Biochemist: The target is a GFA family protein from Pseudomonadota: MRYMGGCHCGNIEIEIDGELTAALSCNCSICSKKGALLWAVPHDRLKVRAVEEPARYLFNNHVIVHRFCAKCGMHPYGEDAAEQPGRSAYVNIRCLEEVDLASVPRVEFDGRSIL

The starting binder is a nanobody, numbered sequentially: QVQLVESGGGSVQAGGSLRLSCAASGRTSIPFNMAWFRQAPGKERENVAVIRLFDGSTYYAESVKGRFTISRDNAKNTVYLQMNSLKPEDTAVYYCAARLPPFGTITLEDLYDYWGQGTQVTVSS

A model of the two together, with the target as the first chain:
């Protein structure tokens, strides 16, 4: 199934091909501030188009690059920092169009304790 | 803590099949990624296959793609590696590994938190 989304101002557009069956709710310091609900996909399932390159933020061991729109501040996705086979992307499903968030099961991850 | 126990290794002729099993147990949350790695004599350990808990999506190293299948039995907390059309170059110690965090490149061994003790697979020509 194909999903479309992006930031608020239109700078960043994302397209994901996959099946959205659940989302991660992480309580780590950055996820708790973003309020993100994350969908992990193989990186090649995600297409990103942007007028200006999405801004980047690395946190805690630099494993994940958080991508956000420097213009409107929205965080549509993140991605593994290492550009190797098996790379994943982490889609913030709050930024997807036509998704009923209440219908998506949530899996809690205790990132504050583990990360 | 997560404990991983591999089984199913052994010796087989080239062209044969084996099925490896990895049972996960412990008091912590279910791992988000479970993987098979292998190490041949004199070589570095390499990723063979990964299965993600969330959607059951898989990754395979190019050297095994089309011949090996990773699968999971959620009820048993067990991951399998079905190895078909085995070649002598598949000879290695096979390790089951688990990663609790759902983040990070799934092929990087340094990101895996728990490891089994390994099971020997020997493929003779």
């Amino acid at each position: 199934m194909r999903y479309m989304g992006g930031c608020h101002c239109g700078n960043i557009e994302i397209e994901i091909d996959g099946e959205l069956t659940a989302a991660l709710s992480c309580n780590c310091s950055i996820c708790s501030k973003k309020g993100a609900l994350l969908w992990a996909v193989p990186h090649d399932r995600l297409k990103v188009r942007a007028v200006e390159e999405p801004a980047r933020y690395l946190f805690n061991n630099h494993v994940i690059v958080h991508r956000f729109c420097a213009k409107c501040g929205m965080h549509p996705y993140g991605e593994d920092a290492a550009e190797q086979p098996g790379r994943s992307a982490y889609v913030n499903i709050r930024c997807l169009e036509e998704v009923d968030l209440a219908s998506v099961p949530r899996v809690e991850f205790d990132g504050r304790s583990i990360l | 803590q997560v404990q991983l126990v591999e089984s199913g290794g052994g010796s087989v002729q080239a062209g044969g099949s084996l099925r490896l099993s990895c049972a996960a147990s412990g008091r912590t949350s279910i791992p988000f990624n479970m993987a098979w790695f292998r190490q041949a004599p004199g070589k570095e350990r390499e990723n063979v296959a990964v299965i993600r808990l969330f959607d059951g999506s898989t990754y395979y190293a190019e050297s095994v793609k089309g011949r090996f299948t990773i699968s999971r039995d959620n009820a048993k907390n067990t991951v399998y590696l079905q190895m078909n059309s085995l070649k002598p170059e598949d000879t290695a110690v096979y390790y089951c590994a688990a990663r609790l965090p759902p983040f990070g490149t799934i092929t990087l061994e340094d990101l895996y938190d728990y490891w089994g003790q390994g099971t020997q697979v020997t493929v003779s020509s």

All structures and binding outcomes here are computed predictions, not measurements.

Is the predicted effect of the binder mutations F32→T, Y59→I and T107→I on affinity positive, negative, or null?

Structural biologist: Negative. They span CDR1, CDR2 and CDR3, but neither this design nor the original is placed reliably, so contacts cannot explain it. The original remains our reference.

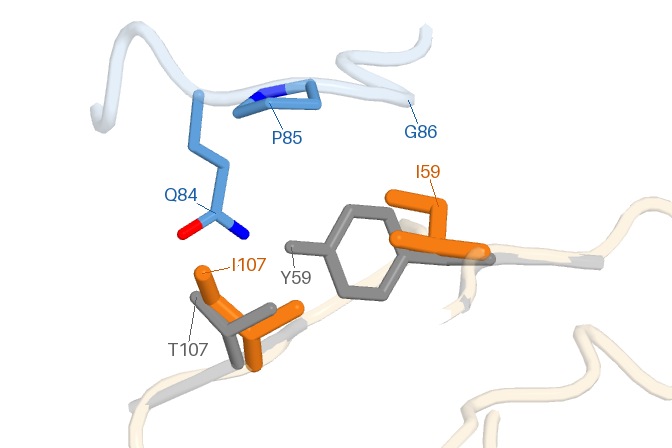
Y59→I and T107→I near target Q84, P85 and G86, with the old binder overlaid on the new pose (old side chains gray, new orange, target blue). The close-ups each come from a single predicted structure, whose polar contacts are dashed; only those that persist from model to model count as bonds in the text.

Biochemist: In which direction do R52→K, F103→E and L108→S push predicted binding?

Structural biologist: Downward. CDR3 trades hydrophobic side chains for polar ones, but the pose stays uncertain, and so does the cause.

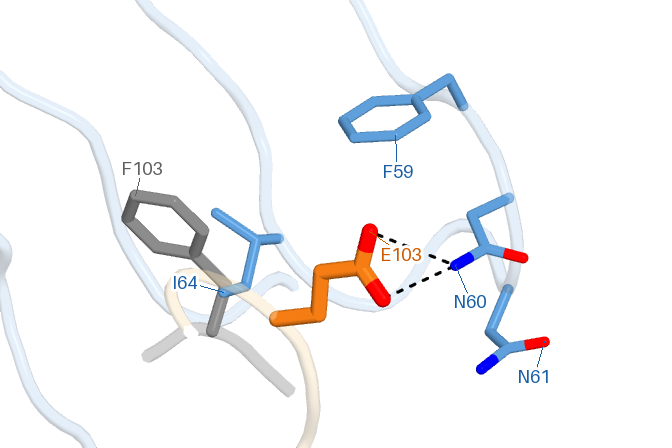
F103→E near target F59, N60, N61 and I64, with the old binder overlaid on the new pose.

Biochemist: Hypothetically, would L100→R make this binder worse or better?

Structural biologist: Better, by prediction, and it becomes the reference. A credible pose emerges, with this CDR3 arginine against target I114, probably using the hydrocarbon part of its long side chain.

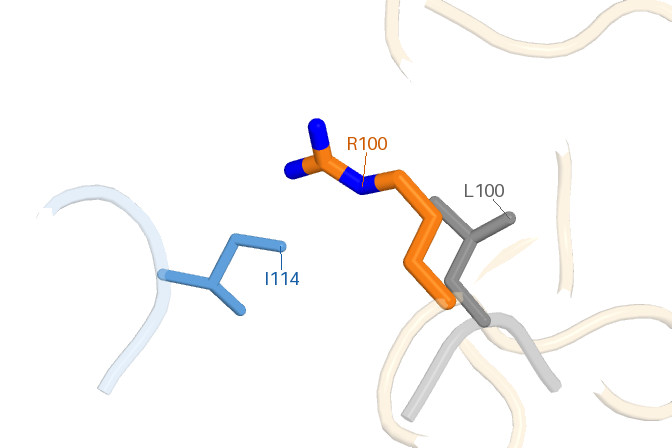
L100→R beside target I114.

Biochemist: Is modelled binding worse or better with R99→M?

Structural biologist: Far worse. Binder R99 has no stable target contact, yet with methionine the pose becomes unreliable. The arginine may support CDR3's shape.

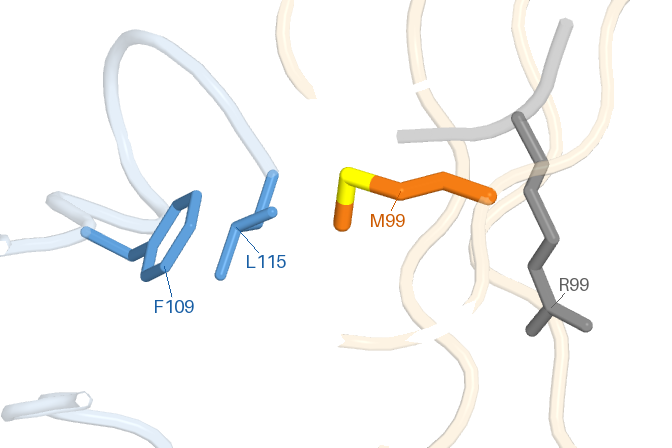
R99→M with target F109 and L115.

Biochemist: Is the computed effect of F54→L positive, negative, or null?

Structural biologist: Negative. The CDR2 phenylalanine rests against target L24, A40 and V107, while the leucine design has no dependable placement. In this background, the larger ring may help seat the binder on that hydrophobic patch.

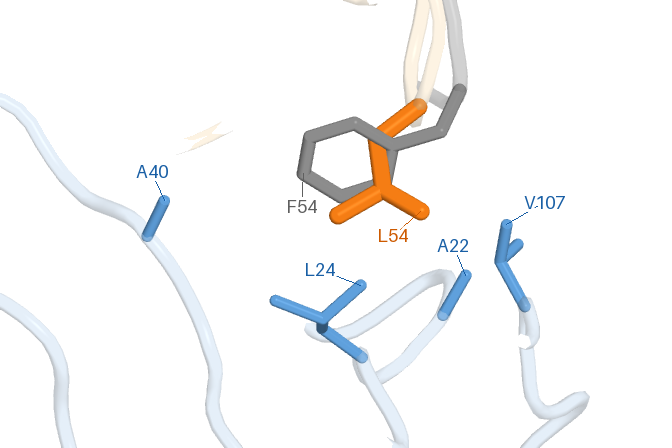
F54→L with target A22, L24, A40 and V107.

Biochemist: Which way do I106→V, L108→P and L111→P push predicted binding?

Structural biologist: Sharply downward. In the reference, binder I106 makes a backbone hydrogen bond with target G86, binder L108 meets target Q84, and binder L111 has no consistent partner. The new pose is uncertain, perhaps because the prolines distort CDR3.

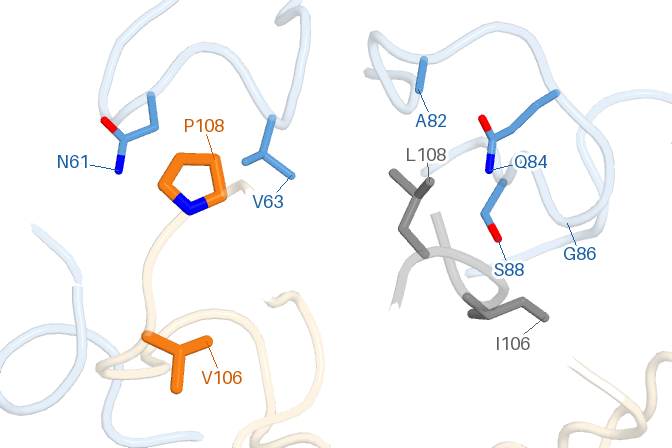
I106→V and L108→P overlaid on the earlier pose, near target A82, Q84, G86 and S88.

Biochemist: Would P101→S with T105→P be expected to make binding worse or better?

Structural biologist: Better, and both join the reference. Binder S101 keeps the contact with target F109. Binder T105 hydrogen-bonds to target D80 and touches Q84 and G86; proline gives up that bonding and lies against D80 and Q84. Binder Y59 also loses target G86. Proline may preorganize the loop enough to compensate, but the mutations' contributions cannot be separated.

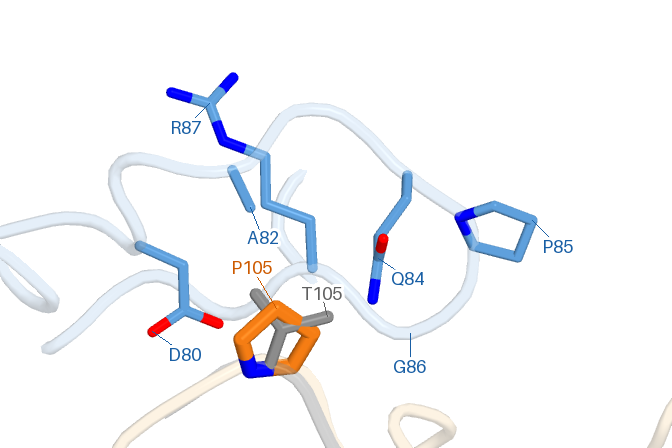
T105→P with target D80, Q84, P85 and G86.

Biochemist: Is predicted binding worse or better with F103→V?

Structural biologist: Much worse. This CDR3 ring nestles among target L38, I64, Y90, F109 and L115. Valine reaches only I64 and L115, suggesting it is too small to fill that hydrophobic pocket.

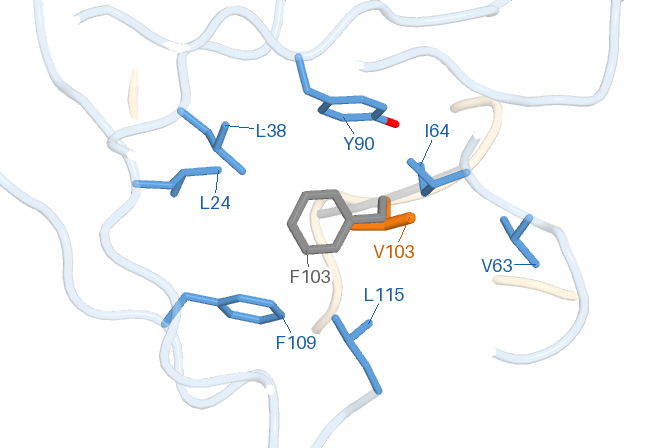
F103→V among target L38, I64, Y90, F109 and L115.

Biochemist: Is the modelled effect of P102→W with I106→R positive, negative, or null?

Structural biologist: Strongly negative. Binder P102 sits against target L24 and F109, and binder I106 against target G86. With the bulkier replacements, no convincing pose remains, possibly through crowding or a changed loop shape.

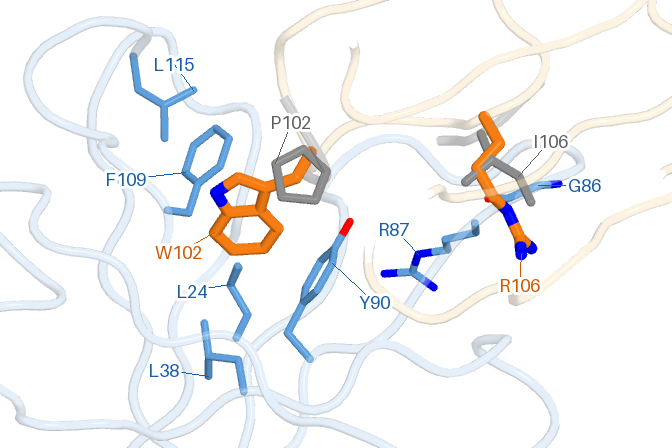
P102→W and I106→R with target L24, G86, Y90 and F109.

Biochemist: In which direction do F32→Q, F54→L and L108→R push computed binding?

Structural biologist: Upward, giving a new reference. Binder Q32 grazes target L24, where phenylalanine has no lasting contact. Binder L54 keeps the ring's contacts with target A22 and V107 and adds a backbone hydrogen bond to T21. Binder R108 leans more fully on target Q84 than leucine does. Elsewhere, binder R52 gains target P42, and binder P102's backbone bonds to target Y90. Since F54→L alone is unfavorable in the earlier background, its value seems to depend on context, or its companions outweigh it.

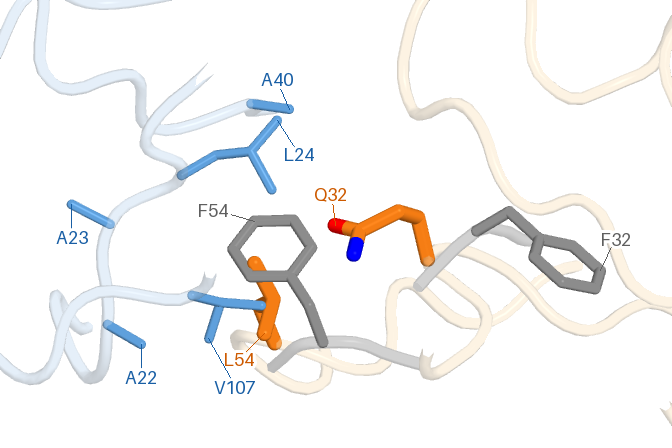
F54→L and F32→Q with target A22, L24, A40 and V107.

Biochemist: Hypothetically, would P105→I make binding worse or better?

Structural biologist: Far worse, in the prediction. Proline's fit against target D80 and Q84 gives way to an uncertain pose. Isoleucine is also nonpolar, so proline's backbone constraint is probably what matters.

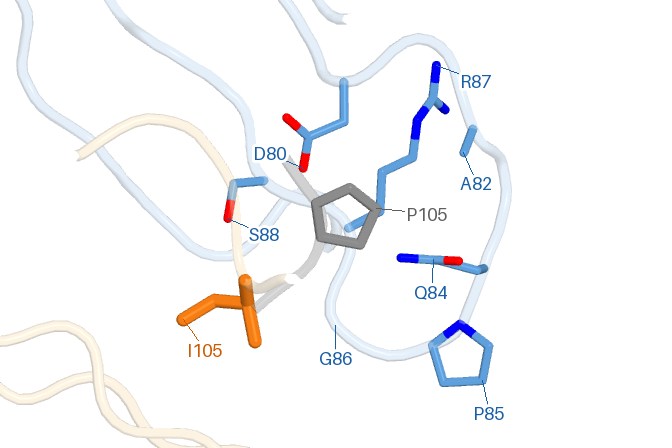
P105→I with target D80, A82, Q84 and G86.

Biochemist: Is predicted binding worse or better with R52→I and D55→N?

Structural biologist: Worse. In CDR2, R52 lies along target V41 and P42 and hydrogen-bonds to S88, whereas isoleucine merely brushes A40. Binder D55 hydrogen-bonds to target W39, whereas asparagine only skims E19, T21, W39 and A40. Those losses apparently outweigh binder L54's new contact with target L24.

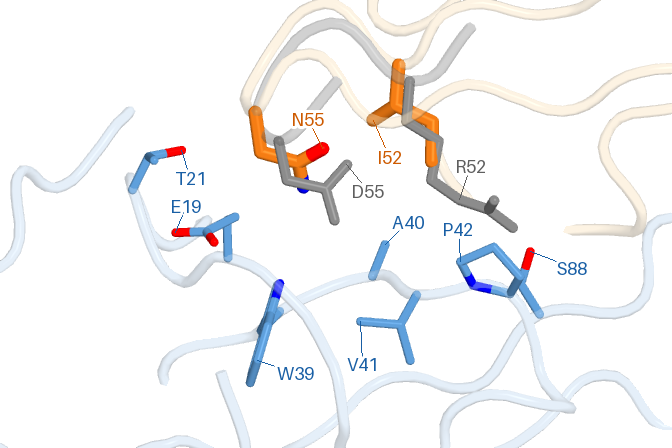
R52→I and D55→N with target W39, A40, V41, P42 and S88.

Biochemist: Is the expected effect of S29→L positive, negative, or null?

Structural biologist: Essentially null, so the reference stands. Neither side chain at this CDR1 position engages the target consistently.

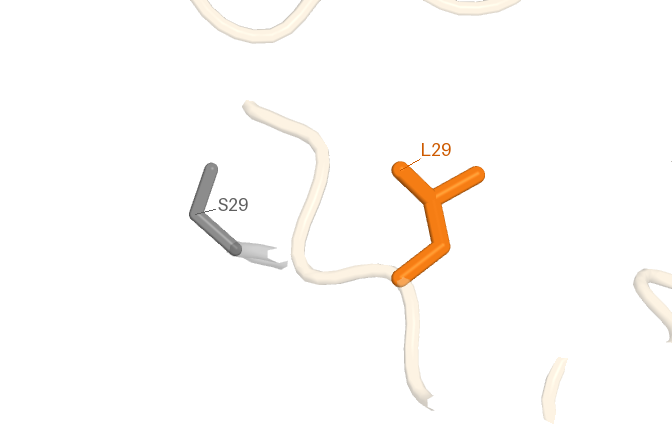
S29→L, with the old binder overlaid on the new pose and no target residue close enough to draw.

Biochemist: Which way do D55→M and S101→Y push modelled binding?

Structural biologist: Steeply downward. Methionine exchanges the hydrogen bond to target W39 for contact with V41 and P42. Tyrosine presses on target F109 and L115, which serine hardly reaches, but binder R100 loses target I114. The added packing seems a poor substitute for what disappears.

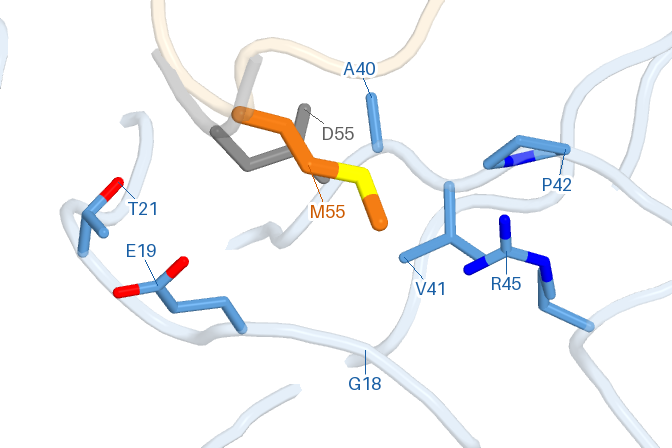
D55→M with target T21, A40, V41 and P42.

Biochemist: Would P102→V, F103→I and T107→S be expected to make binding worse or better?

Structural biologist: Much worse. Binder V102 keeps target L24 and the bond to Y90, but swaps F109 for A40. Binder I103 loses target L38 and F109. Binder S107 keeps threonine's hydrogen bond to the target P85 backbone but loses its packing there. Although binder L54 gains target L24, thinner CDR3 packing plausibly explains the drop.

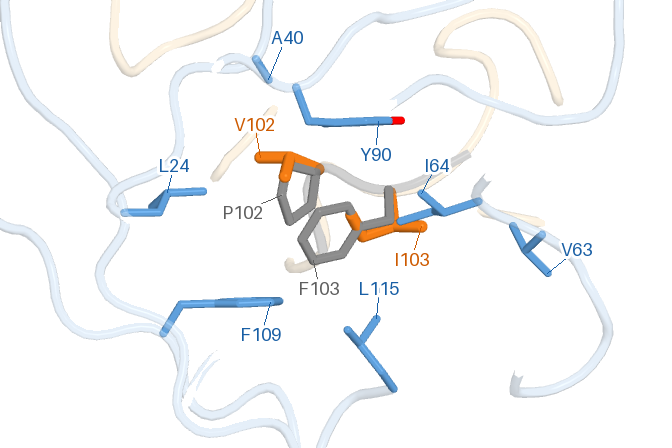
F103→I and P102→V with target L24, A40, I64, Y90 and F109.

Biochemist: Is computed binding worse or better with D55→T and F103→L?

Structural biologist: Worse. Threonine only grazes target T21 and W39, losing the W39 hydrogen bond, and binder L54 loses its bond to T21. Leucine at 103 retains target I64, Y90 and L115 but misses L38 and F109, again suggesting that aliphatic side chains lack the ring's reach.

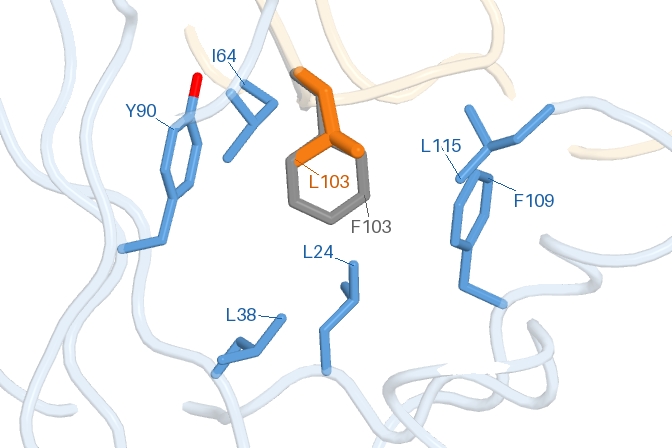
F103→L among target L38, I64, Y90, F109 and L115.

Biochemist: Is the predicted effect of R52→L, S57→L and G104→V positive, negative, or null?

Structural biologist: Strongly negative, with no trustworthy pose. Leucine cannot reproduce binder R52's hydrogen bond to target S88, while binder S57 has only glancing contact with target P42 and R45 to lose. Binder G104's backbone bonds to target D80 and Y90, in a geometry valine may not tolerate. Any of these could contribute.

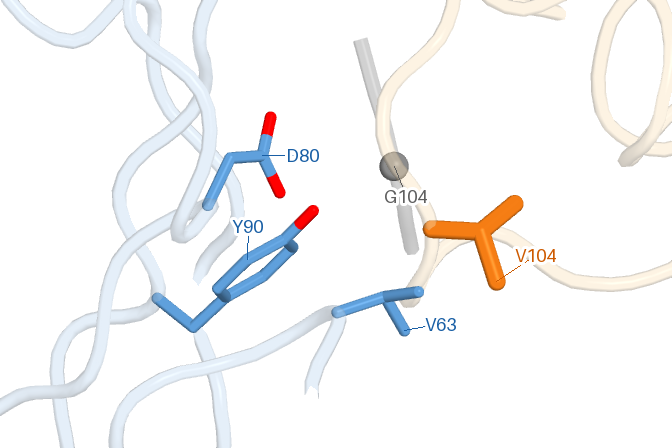
G104→V with target V63, D80 and Y90.

Biochemist: Which design comes out best overall?

Structural biologist: The one carrying F32→Q, F54→L, L100→R, P101→S, T105→P and L108→R, predicted to bind far better than the start, with a confidently modelled interface: QVQLVESGGGSVQAGGSLRLSCAASGRTSIPQNMAWFRQAPGKERENVAVIRLLDGSTYYAESVKGRFTISRDNAKNTVYLQMNSLKPEDTAVYYCAARRSPFGPITREDLYDYWGQGTQVTVSS

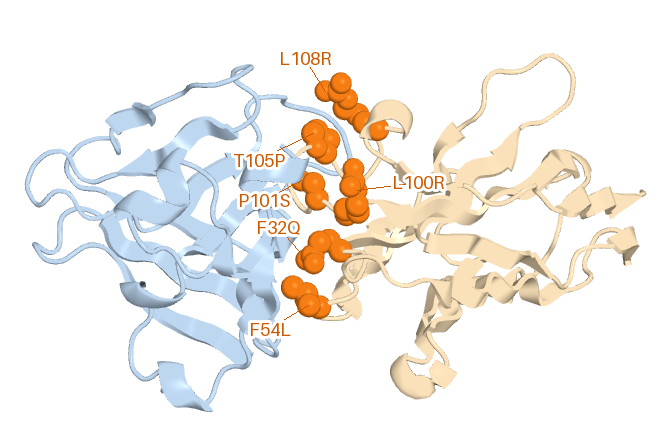
The final complex, with the target pale blue, the binder pale orange and side chains that differ from the start as orange spheres.

Biochemist: What does this target want from a binder?

Structural biologist: The predictions favor an interface led by CDR3, with aromatic F103 in the target's hydrophobic pocket and the long R100 side chain against target I114. Binder P102, G104 and P105 appear to shape the loop for packing and backbone hydrogen bonding, while binder I106, T107 and R108 follow the target's Q84 to G86 loop. In CDR2, they favor hydrogen-bonding R52 and D55 around a hydrophobic residue at 54, though several of these preferences rest on combined mutations.

They disfavor smaller aliphatic residues at binder 103, isoleucine in place of P105, and trading CDR2's hydrogen bonds for nonpolar contact. They also favor keeping binder R99, even though it makes no steady contact with the target.